Researcher: The target is the anti-sigma factor antagonist from Thiotrichaceae: MQVSTQTQGRFTIATILDTRMDATIAPQLKHSIAQLINEGHNCIILDISAVTFMDSSSLGALVSLLKMLGNRGDLIITGARGIVADLFKLTRMDRVFRMAVDVDTALGASLATA

The starting nanobody, numbered sequentially along the chain, is: QVQLQESGGGLVQPGGSLRLSCAASGFTSSLDMMSWVRQAPGEGREWVSSIRWYTGKAYYADSVKGRFTIARDNVKNTLYLLMDSLKSDDTAVYYCAKLDFSPPNNKEDIYWGQGTQVTVSS

Co-folded model of the target and the binder:
């Protein structure tokens, strides 16, 4: 699994370089992001713009990470498109996760609160 | 001392135009990302637009796309919001904000201006 990380202020931008987020990488994805959380990176922007396929295993891993963060931080999903965006809508996970079209939109939108 | 100061608000009729300015002073680092955020009476803050300072790349909320334009002037350290086709729903206090990606104490700081009132009414 290929993840690139970058820090901008309080945010850690984790970019998934793989084109598929499925059961073969879901454990490694969960482990990699959980390590960031355990190191104190509690405001995470997950850029999945390169991902063209996602399944329920990977979605479950993301939910577990959101639960791990609890009230300490947030996990924002950016770059979901095509079938991946449809998966979030069909499962209603677009109501569970904060989502933005790209990283910079997520950074700007973080200034507003619901 | 660092400061963001908005100006250019006022009363305008529906369909009208207005230009807001935000002067940034006292900052020793780059103005990484500058934003406009608005708040109508009795409501939460709503993000309007952002710009990456050195590239000029702009981002807009869906509610203002096609009507508002964010711009910056590197020489004057001034952020602008050009608002066209104004509607009553645009009535709010408009705030300029800087999201500091490299704060002096290694913690993120968000710098806010004091706001400028925009009122759209006939």

Modeller: Every structure and outcome here is a computed prediction, not a laboratory measurement.

Researcher: The first trial gives the binder methionine in place of Phe101 and tyrosine in place of Ile110, both in CDR3. Phe101 rests against target Gln8 and Leu107, and Ile110 against Leu111. Does predicted binding match, exceed or fall short of the start?

Modeller: It falls short, so the start remains the parent sequence. No reliable pose emerges to explain why.

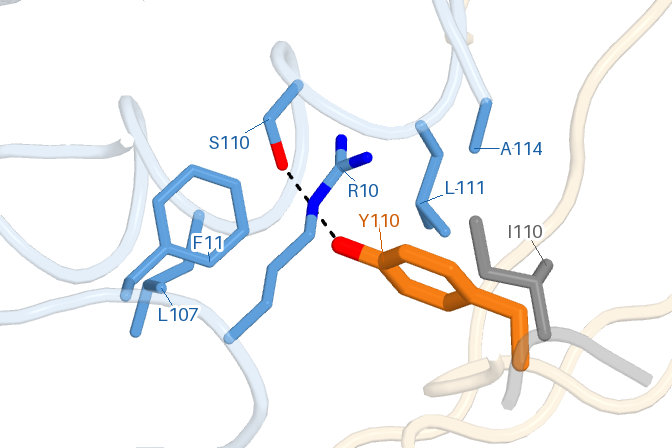
Tyrosine in place of Ile110 near target Leu107 and Leu111, with the old side chain gray, the new orange and target residues blue. Here and below, any dashes link polar atoms that lie close in one sampled model; a bond that most other predictions lack is treated as absent in the text.

Researcher: Take phenylalanine in place of Ser50, isoleucine in place of Phe101 and leucine in place of Ile110. Besides those CDR3 positions, this alters a CDR2 serine grazing target Gly108. Is predicted binding intact?

Modeller: No, it is severely impaired, with no dependable pose. Phenylalanine may crowd the target helix, though no edit is isolated.

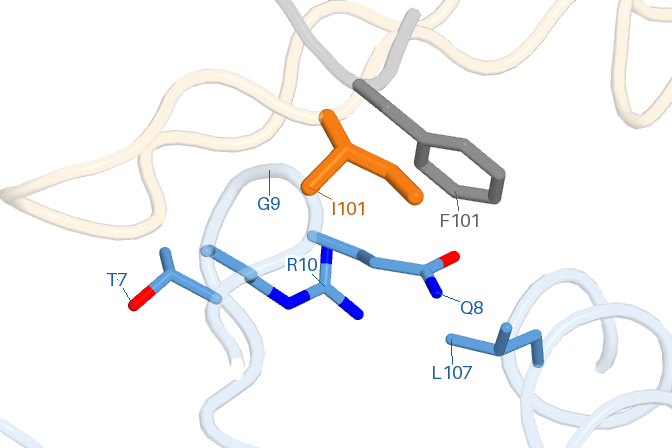
Isoleucine in place of Phe101, overlaid on the parent pose near target Gln8 and Leu107.

Researcher: Next come glutamine in place of Arg52 and tyrosine in place of Phe101. Arg52, in CDR2, hydrogen-bonds to target Gln8 and salt-bridges Asp104. Is this at least as good as the parent sequence?

Modeller: No, it is predicted to fall far short. Its placement is uncertain, but neutral glutamine cannot supply that salt bridge, which may contribute.

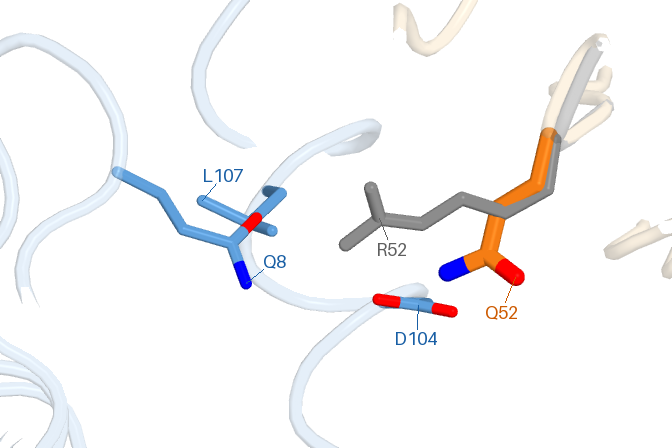
Glutamine in place of Arg52, overlaid on the parent pose near target Gln8 and Asp104.

Researcher: Consider serine in place of Arg52 and histidine in place of Glu108, a CDR3 residue that touches target Gly9 and salt-bridges Arg10. Harmful or helpful?

Modeller: Very harmful, by prediction. No clear pose results, plausibly because both charge pairs are disrupted.

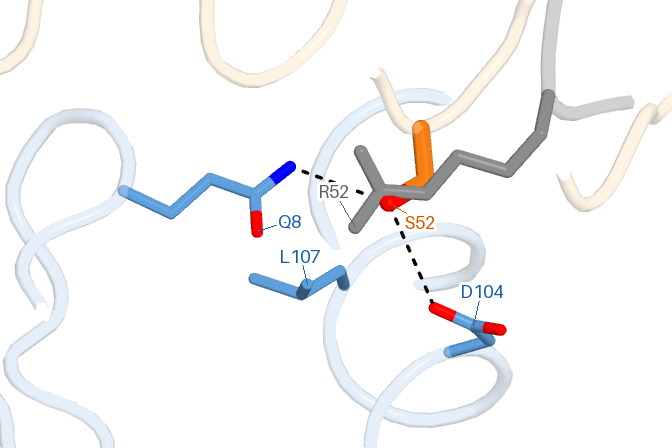
Serine in place of Arg52, near target Gln8 and Asp104.

Researcher: Now proline in place of Ser35, proline in place of Leu99 and phenylalanine in place of Ile110. Ser35 in CDR1 brushes target Gly108 and Leu111, while Leu99 in CDR3 lies against Leu107 and Leu111. Does the grip weaken or strengthen?

Modeller: The modelled grip weakens greatly, leaving no trustworthy pose. Proline lacks a backbone amide hydrogen and may distort the nanobody's strands.

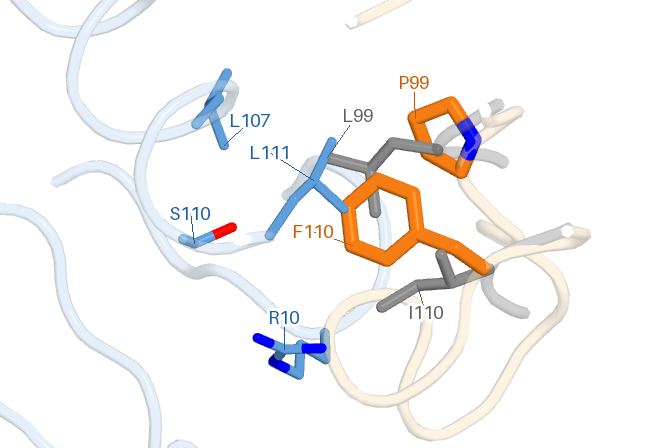
Phenylalanine in place of Ile110 and proline in place of Leu99, overlaid on the parent pose near target Leu107 and Leu111.

Researcher: Try serine in place of Met33, phenylalanine in place of Ser35 and serine in place of Glu108. Met33, in CDR1, contacts target Asp104 and Leu107. How does predicted binding compare?

Modeller: It falls far short, without a settled pose. Lost packing, crowding at binder position 35 or losing the charge partner of target Arg10 could each contribute.

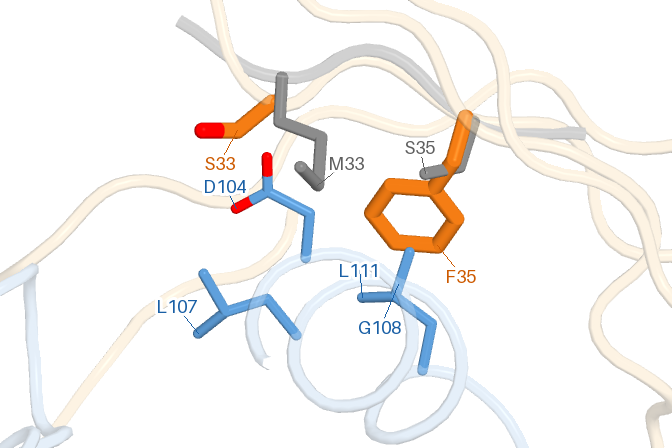
Serine in place of Met33 and phenylalanine in place of Ser35, overlaid on the parent pose near target Asp104 and Leu111.

Researcher: Do asparagine in place of Ser50, beside target Gly108, and asparagine in place of Phe101, against Gln8 and Leu107, leave binding intact?

Modeller: No, predicted binding suffers. Binder Asn50 hydrogen-bonds to the backbone of target Asp104, but Asn101 only skims the target and framework Trp112 loses target Leu111. Lost packing may outweigh the new hydrogen bonding.

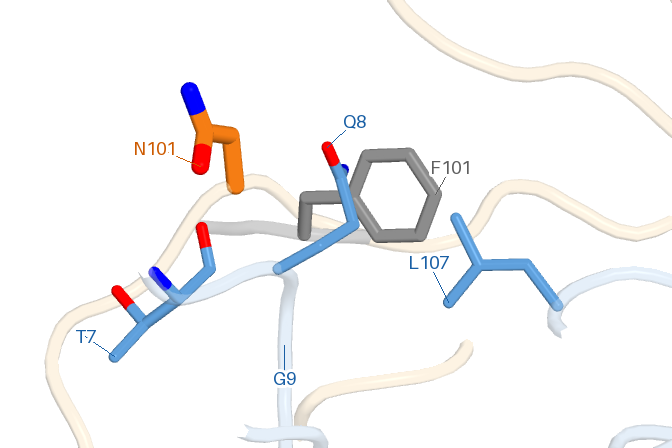
Asparagine in place of Phe101, near target Gln8 and Leu107.

Researcher: Still on the starting sequence, take isoleucine in place of Thr28 and valine in place of Ile110. Thr28 in CDR1 has no stable contact, while Ile110 meets target Leu111. Does this clear the bar?

Modeller: Yes, it is predicted to surpass the parent sequence, and replaces it. Val110 keeps the contact and Ile28 makes none consistently. Framework Arg45 gains a hydrogen bond to the backbone of target Leu111, and binder Asp109 reaches target Arg10. The smaller valine may let neighbours settle closer, though the edits are not separated.

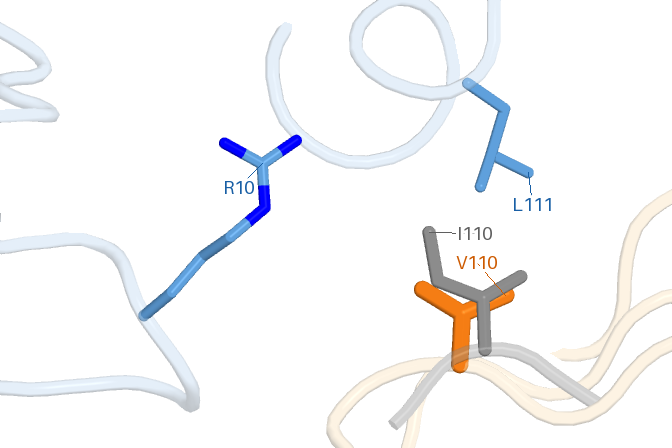
Valine in place of Ile110, near target Arg10 and Leu111.

Researcher: Next are aspartate in place of Ser35, leucine in place of Tyr59 and isoleucine in place of Leu99. Tyr59 in CDR2 hydrogen-bonds to target Asp104, and the others adjoin Leu111. Harmful or helpful?

Modeller: Very harmful, apparently, with no convincing pose predicted. A charge beside the target's leucine may be costly, as may the lost hydrogen bond.

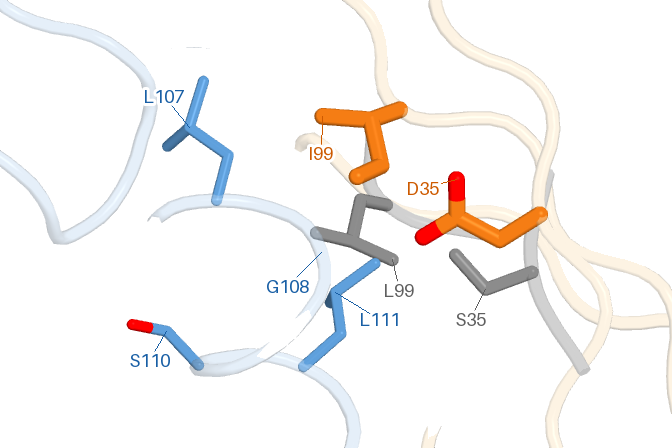
Isoleucine in place of Leu99 and aspartate in place of Ser35, near target Leu107 and Leu111.

Researcher: What about leucine in place of Met33, arginine in place of Tyr59 and glutamate in place of Asp100? Met33 and Tyr59 both meet target Asp104, while Asp100 in CDR3 grazes Gly9. Weaker or stronger?

Modeller: Stronger, as modelled, and this becomes the parent sequence. Leu33 keeps methionine's contacts, Arg59 salt-bridges target Asp102, and the backbone of binder residues 99 to 101 hydrogen-bonds with target Gln8 and Gly9. Charge pairing and backbone bonding probably outweigh some lost CDR3 packing on the helix.

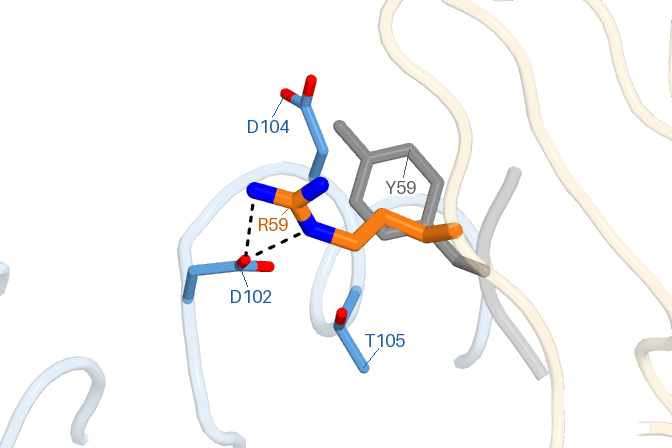
Arginine in place of Tyr59, near target Asp102 and Asp104.

Researcher: Now serine in place of Arg52, serine in place of Phe101 and tyrosine in place of Asp109. Arg52 holds target Gln8 and Asp104, Phe101 meets Gln8 and Gly9, and Asp109 in CDR3 salt-bridges Arg10. Is predicted binding retained, exceeded or reduced?

Modeller: Greatly reduced. All three replacements make only glancing contact, and losing the salt bridges is a plausible cause.

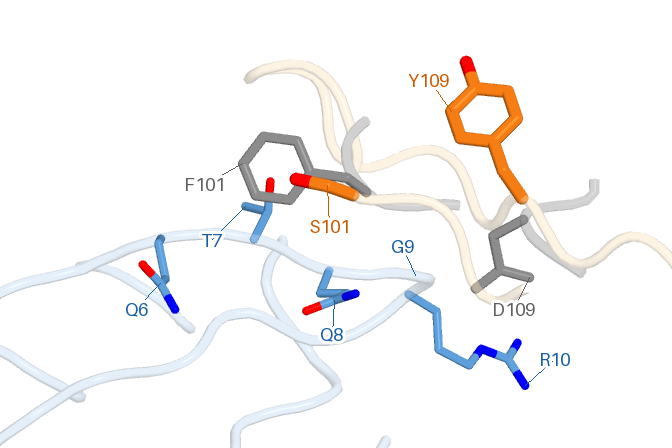
Serine in place of Phe101 and tyrosine in place of Asp109, near target Gln8, Gly9 and Arg10.

Researcher: At those same CDR3 positions, do glutamate in place of Phe101 and glutamine in place of Asp109 leave binding intact?

Modeller: Yes, predicted binding is essentially untouched, and the parent sequence stays. Both new residues merely brush the target, while binder Leu99 gains target Gly9. The old contacts seem dispensable here, which points toward Arg52 in the previous trial, although the replacements differ.

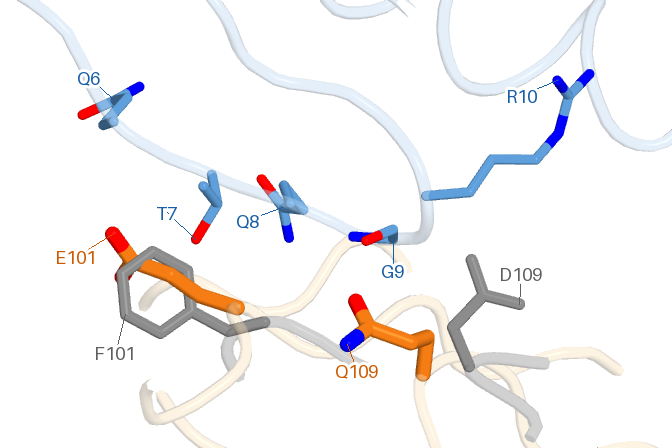
Glutamate in place of Phe101 and glutamine in place of Asp109, near target Gln8, Gly9 and Arg10.

Researcher: Take tryptophan in place of Ser35, which grazes target Leu111, and serine in place of Arg59, which contacts Asp102 and Asp104. Does this at least match the parent sequence?

Modeller: No, the prediction is far worse and gives no firm pose. Tryptophan may not fit, and serine cannot keep the salt bridge.

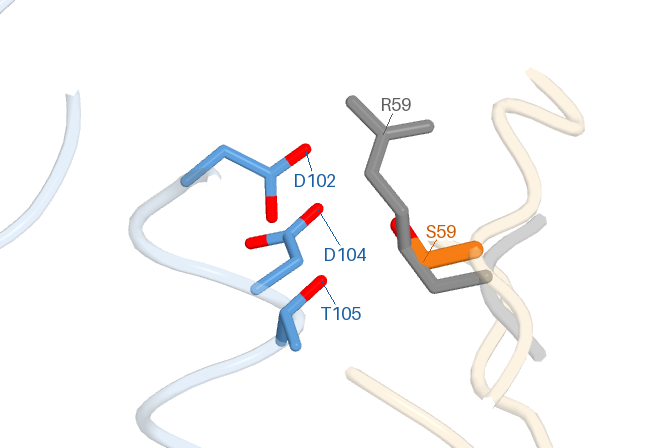
Serine in place of Arg59, near target Asp102 and Asp104.

Researcher: Consider asparagine in place of Leu31 and leucine in place of Phe101. The backbone of Leu31, in CDR1, hydrogen-bonds to target Gln8, which Phe101 also touches. Harmful or helpful?

Modeller: Helpful, by prediction, so both edits enter the parent sequence. Asn31 has no lasting contact. Leu101 keeps target Gln8 and the backbone bond to Gly9, and adds Leu107. Binder Leu99 now meets target Phe11, and binder Pro104 meets Thr7. Leucine may fit better between strand and helix, though either edit could be responsible.

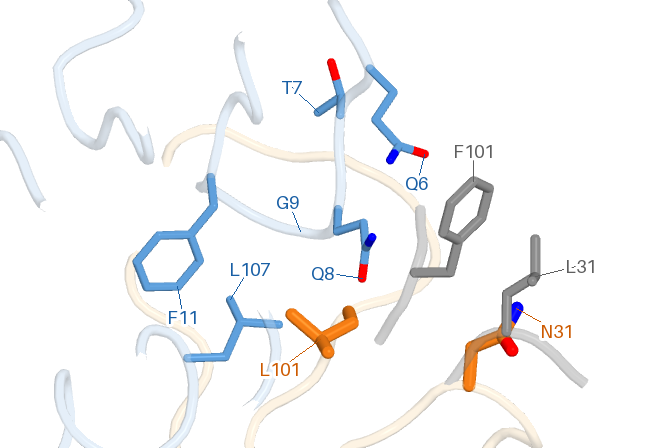
Leucine in place of Phe101 and asparagine in place of Leu31, near target Gln8, Gly9 and Leu107.

Researcher: Next come arginine in place of Ser35, glutamate in place of Ser50 and isoleucine in place of Arg59. The serines skim target Leu111 and Gly108, and Arg59 pairs with Asp102. Does the grip weaken or strengthen?

Modeller: The computed grip weakens sharply, and the pose is unresolved. Long charged residues may sit poorly against the helix, and isoleucine forfeits the charge pair.

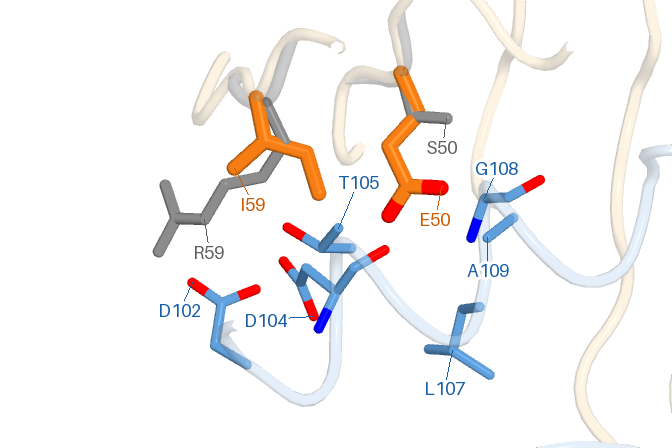
Isoleucine in place of Arg59 and glutamate in place of Ser50, overlaid on the parent pose near target Asp102 and Gly108.

Researcher: Try aspartate in place of Leu99 and asparagine in place of Leu101. Both leucines touch target Leu107, and Leu99 also touches Phe11. Does predicted binding hold, rise or fall?

Modeller: It falls. The replacements hydrogen-bond along target Thr7 to Gly9 but leave Phe11 and Leu107. Those polar bonds apparently do not repay the lost hydrophobic packing.

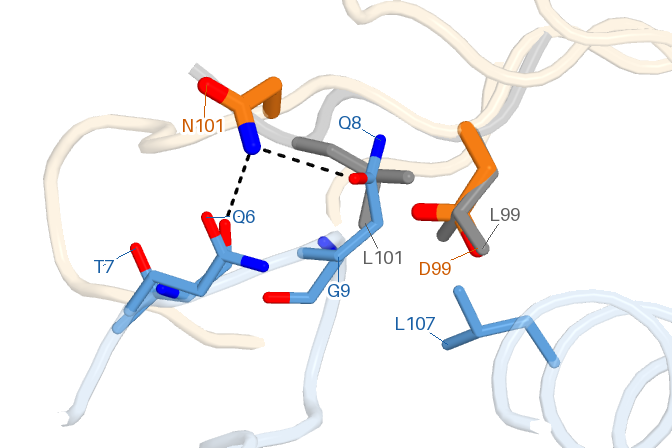
Asparagine in place of Leu101 and aspartate in place of Leu99, near target Gln8 and Leu107, with the old binder overlaid on the new pose.

Researcher: Now threonine in place of Leu101, which lies against target Gln8 and Leu107, and serine in place of Pro104, a CDR3 residue touching Thr7. Is binding intact?

Modeller: Yes, it is predicted to be about the same, and the edits are not kept. Thr101 retains only the backbone bond to target Gly9, and Ser104 has no steady partner. New contacts from binder Leu99 to target Gln8 and binder Arg45 to target Ala112 may compensate.

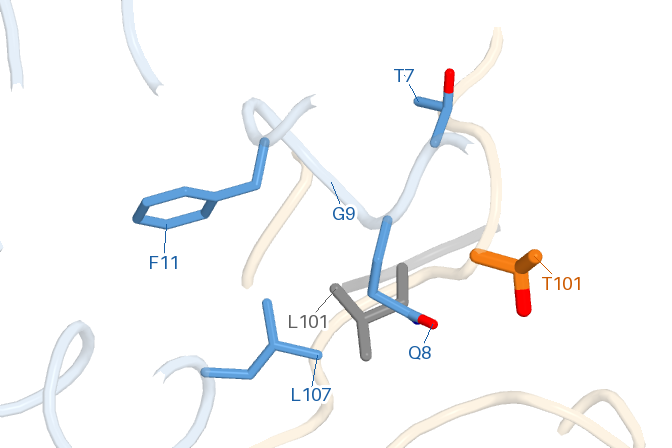
Threonine in place of Leu101, near target Gln8, Gly9 and Leu107.

Researcher: Take asparagine in place of Arg52, asparagine in place of Arg59 and tyrosine in place of Leu101. The arginines salt-bridge target Asp104 and Asp102, respectively. Does this clear the bar?

Modeller: No, predicted binding falls short, and the pose shifts. Asn52 only grazes target Asp104, while Asn59 hydrogen-bonds to target Thr105 and Tyr101 to Gln6. Binder Lys57 pairs with target Asp102, but probably cannot make up for both arginines.

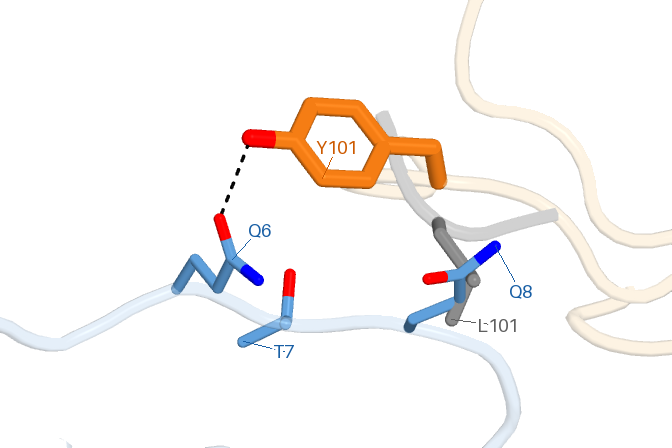
Tyrosine in place of Leu101, near target Gln6 and Gln8, with the old binder overlaid on the new pose.

Researcher: Which design is best overall?

Modeller: The one carrying Ile28, Asn31, Leu33, Arg59, Glu100, Leu101 and Val110. It is predicted to be far better than the start, with moderate confidence in its interface: QVQLQESGGGLVQPGGSLRLSCAASGFISSNDLMSWVRQAPGEGREWVSSIRWYTGKARYADSVKGRFTIARDNVKNTLYLLMDSLKSDDTAVYYCAKLELSPPNNKEDVYWGQGTQVTVSS

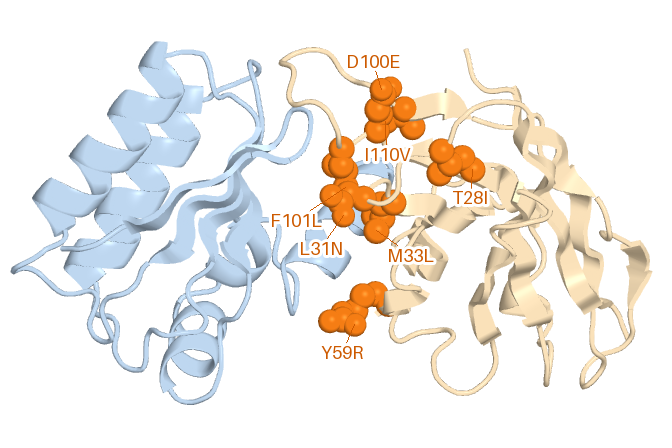
The final complex, with the target pale blue, the binder pale orange and side chains that differ from the start as orange spheres.

Researcher: What does this target want from a binder?

Modeller: The predictions favor positive CDR2 side chains facing its acidic patch: binder Arg52 and Lys57 at target Asp104, and Arg59 at Asp102. They favor hydrophobic cover for the helix, with binder Leu33, Leu99 and Leu101 on target Leu107, binder Val37, Val110 and Trp112 on target Leu111, and binder Trp47 over target Gly108. The CDR3 backbone bonds to target Gly9 and Arg10, and binder position 101 can tolerate some polar side chains.

They argue against removing the binder's Arg52 or Arg59, replacing Leu99, enlarging Ser35 or Ser50, or putting an aromatic ring at position 110. Every trial combines edits, so each of these preferences remains an inference.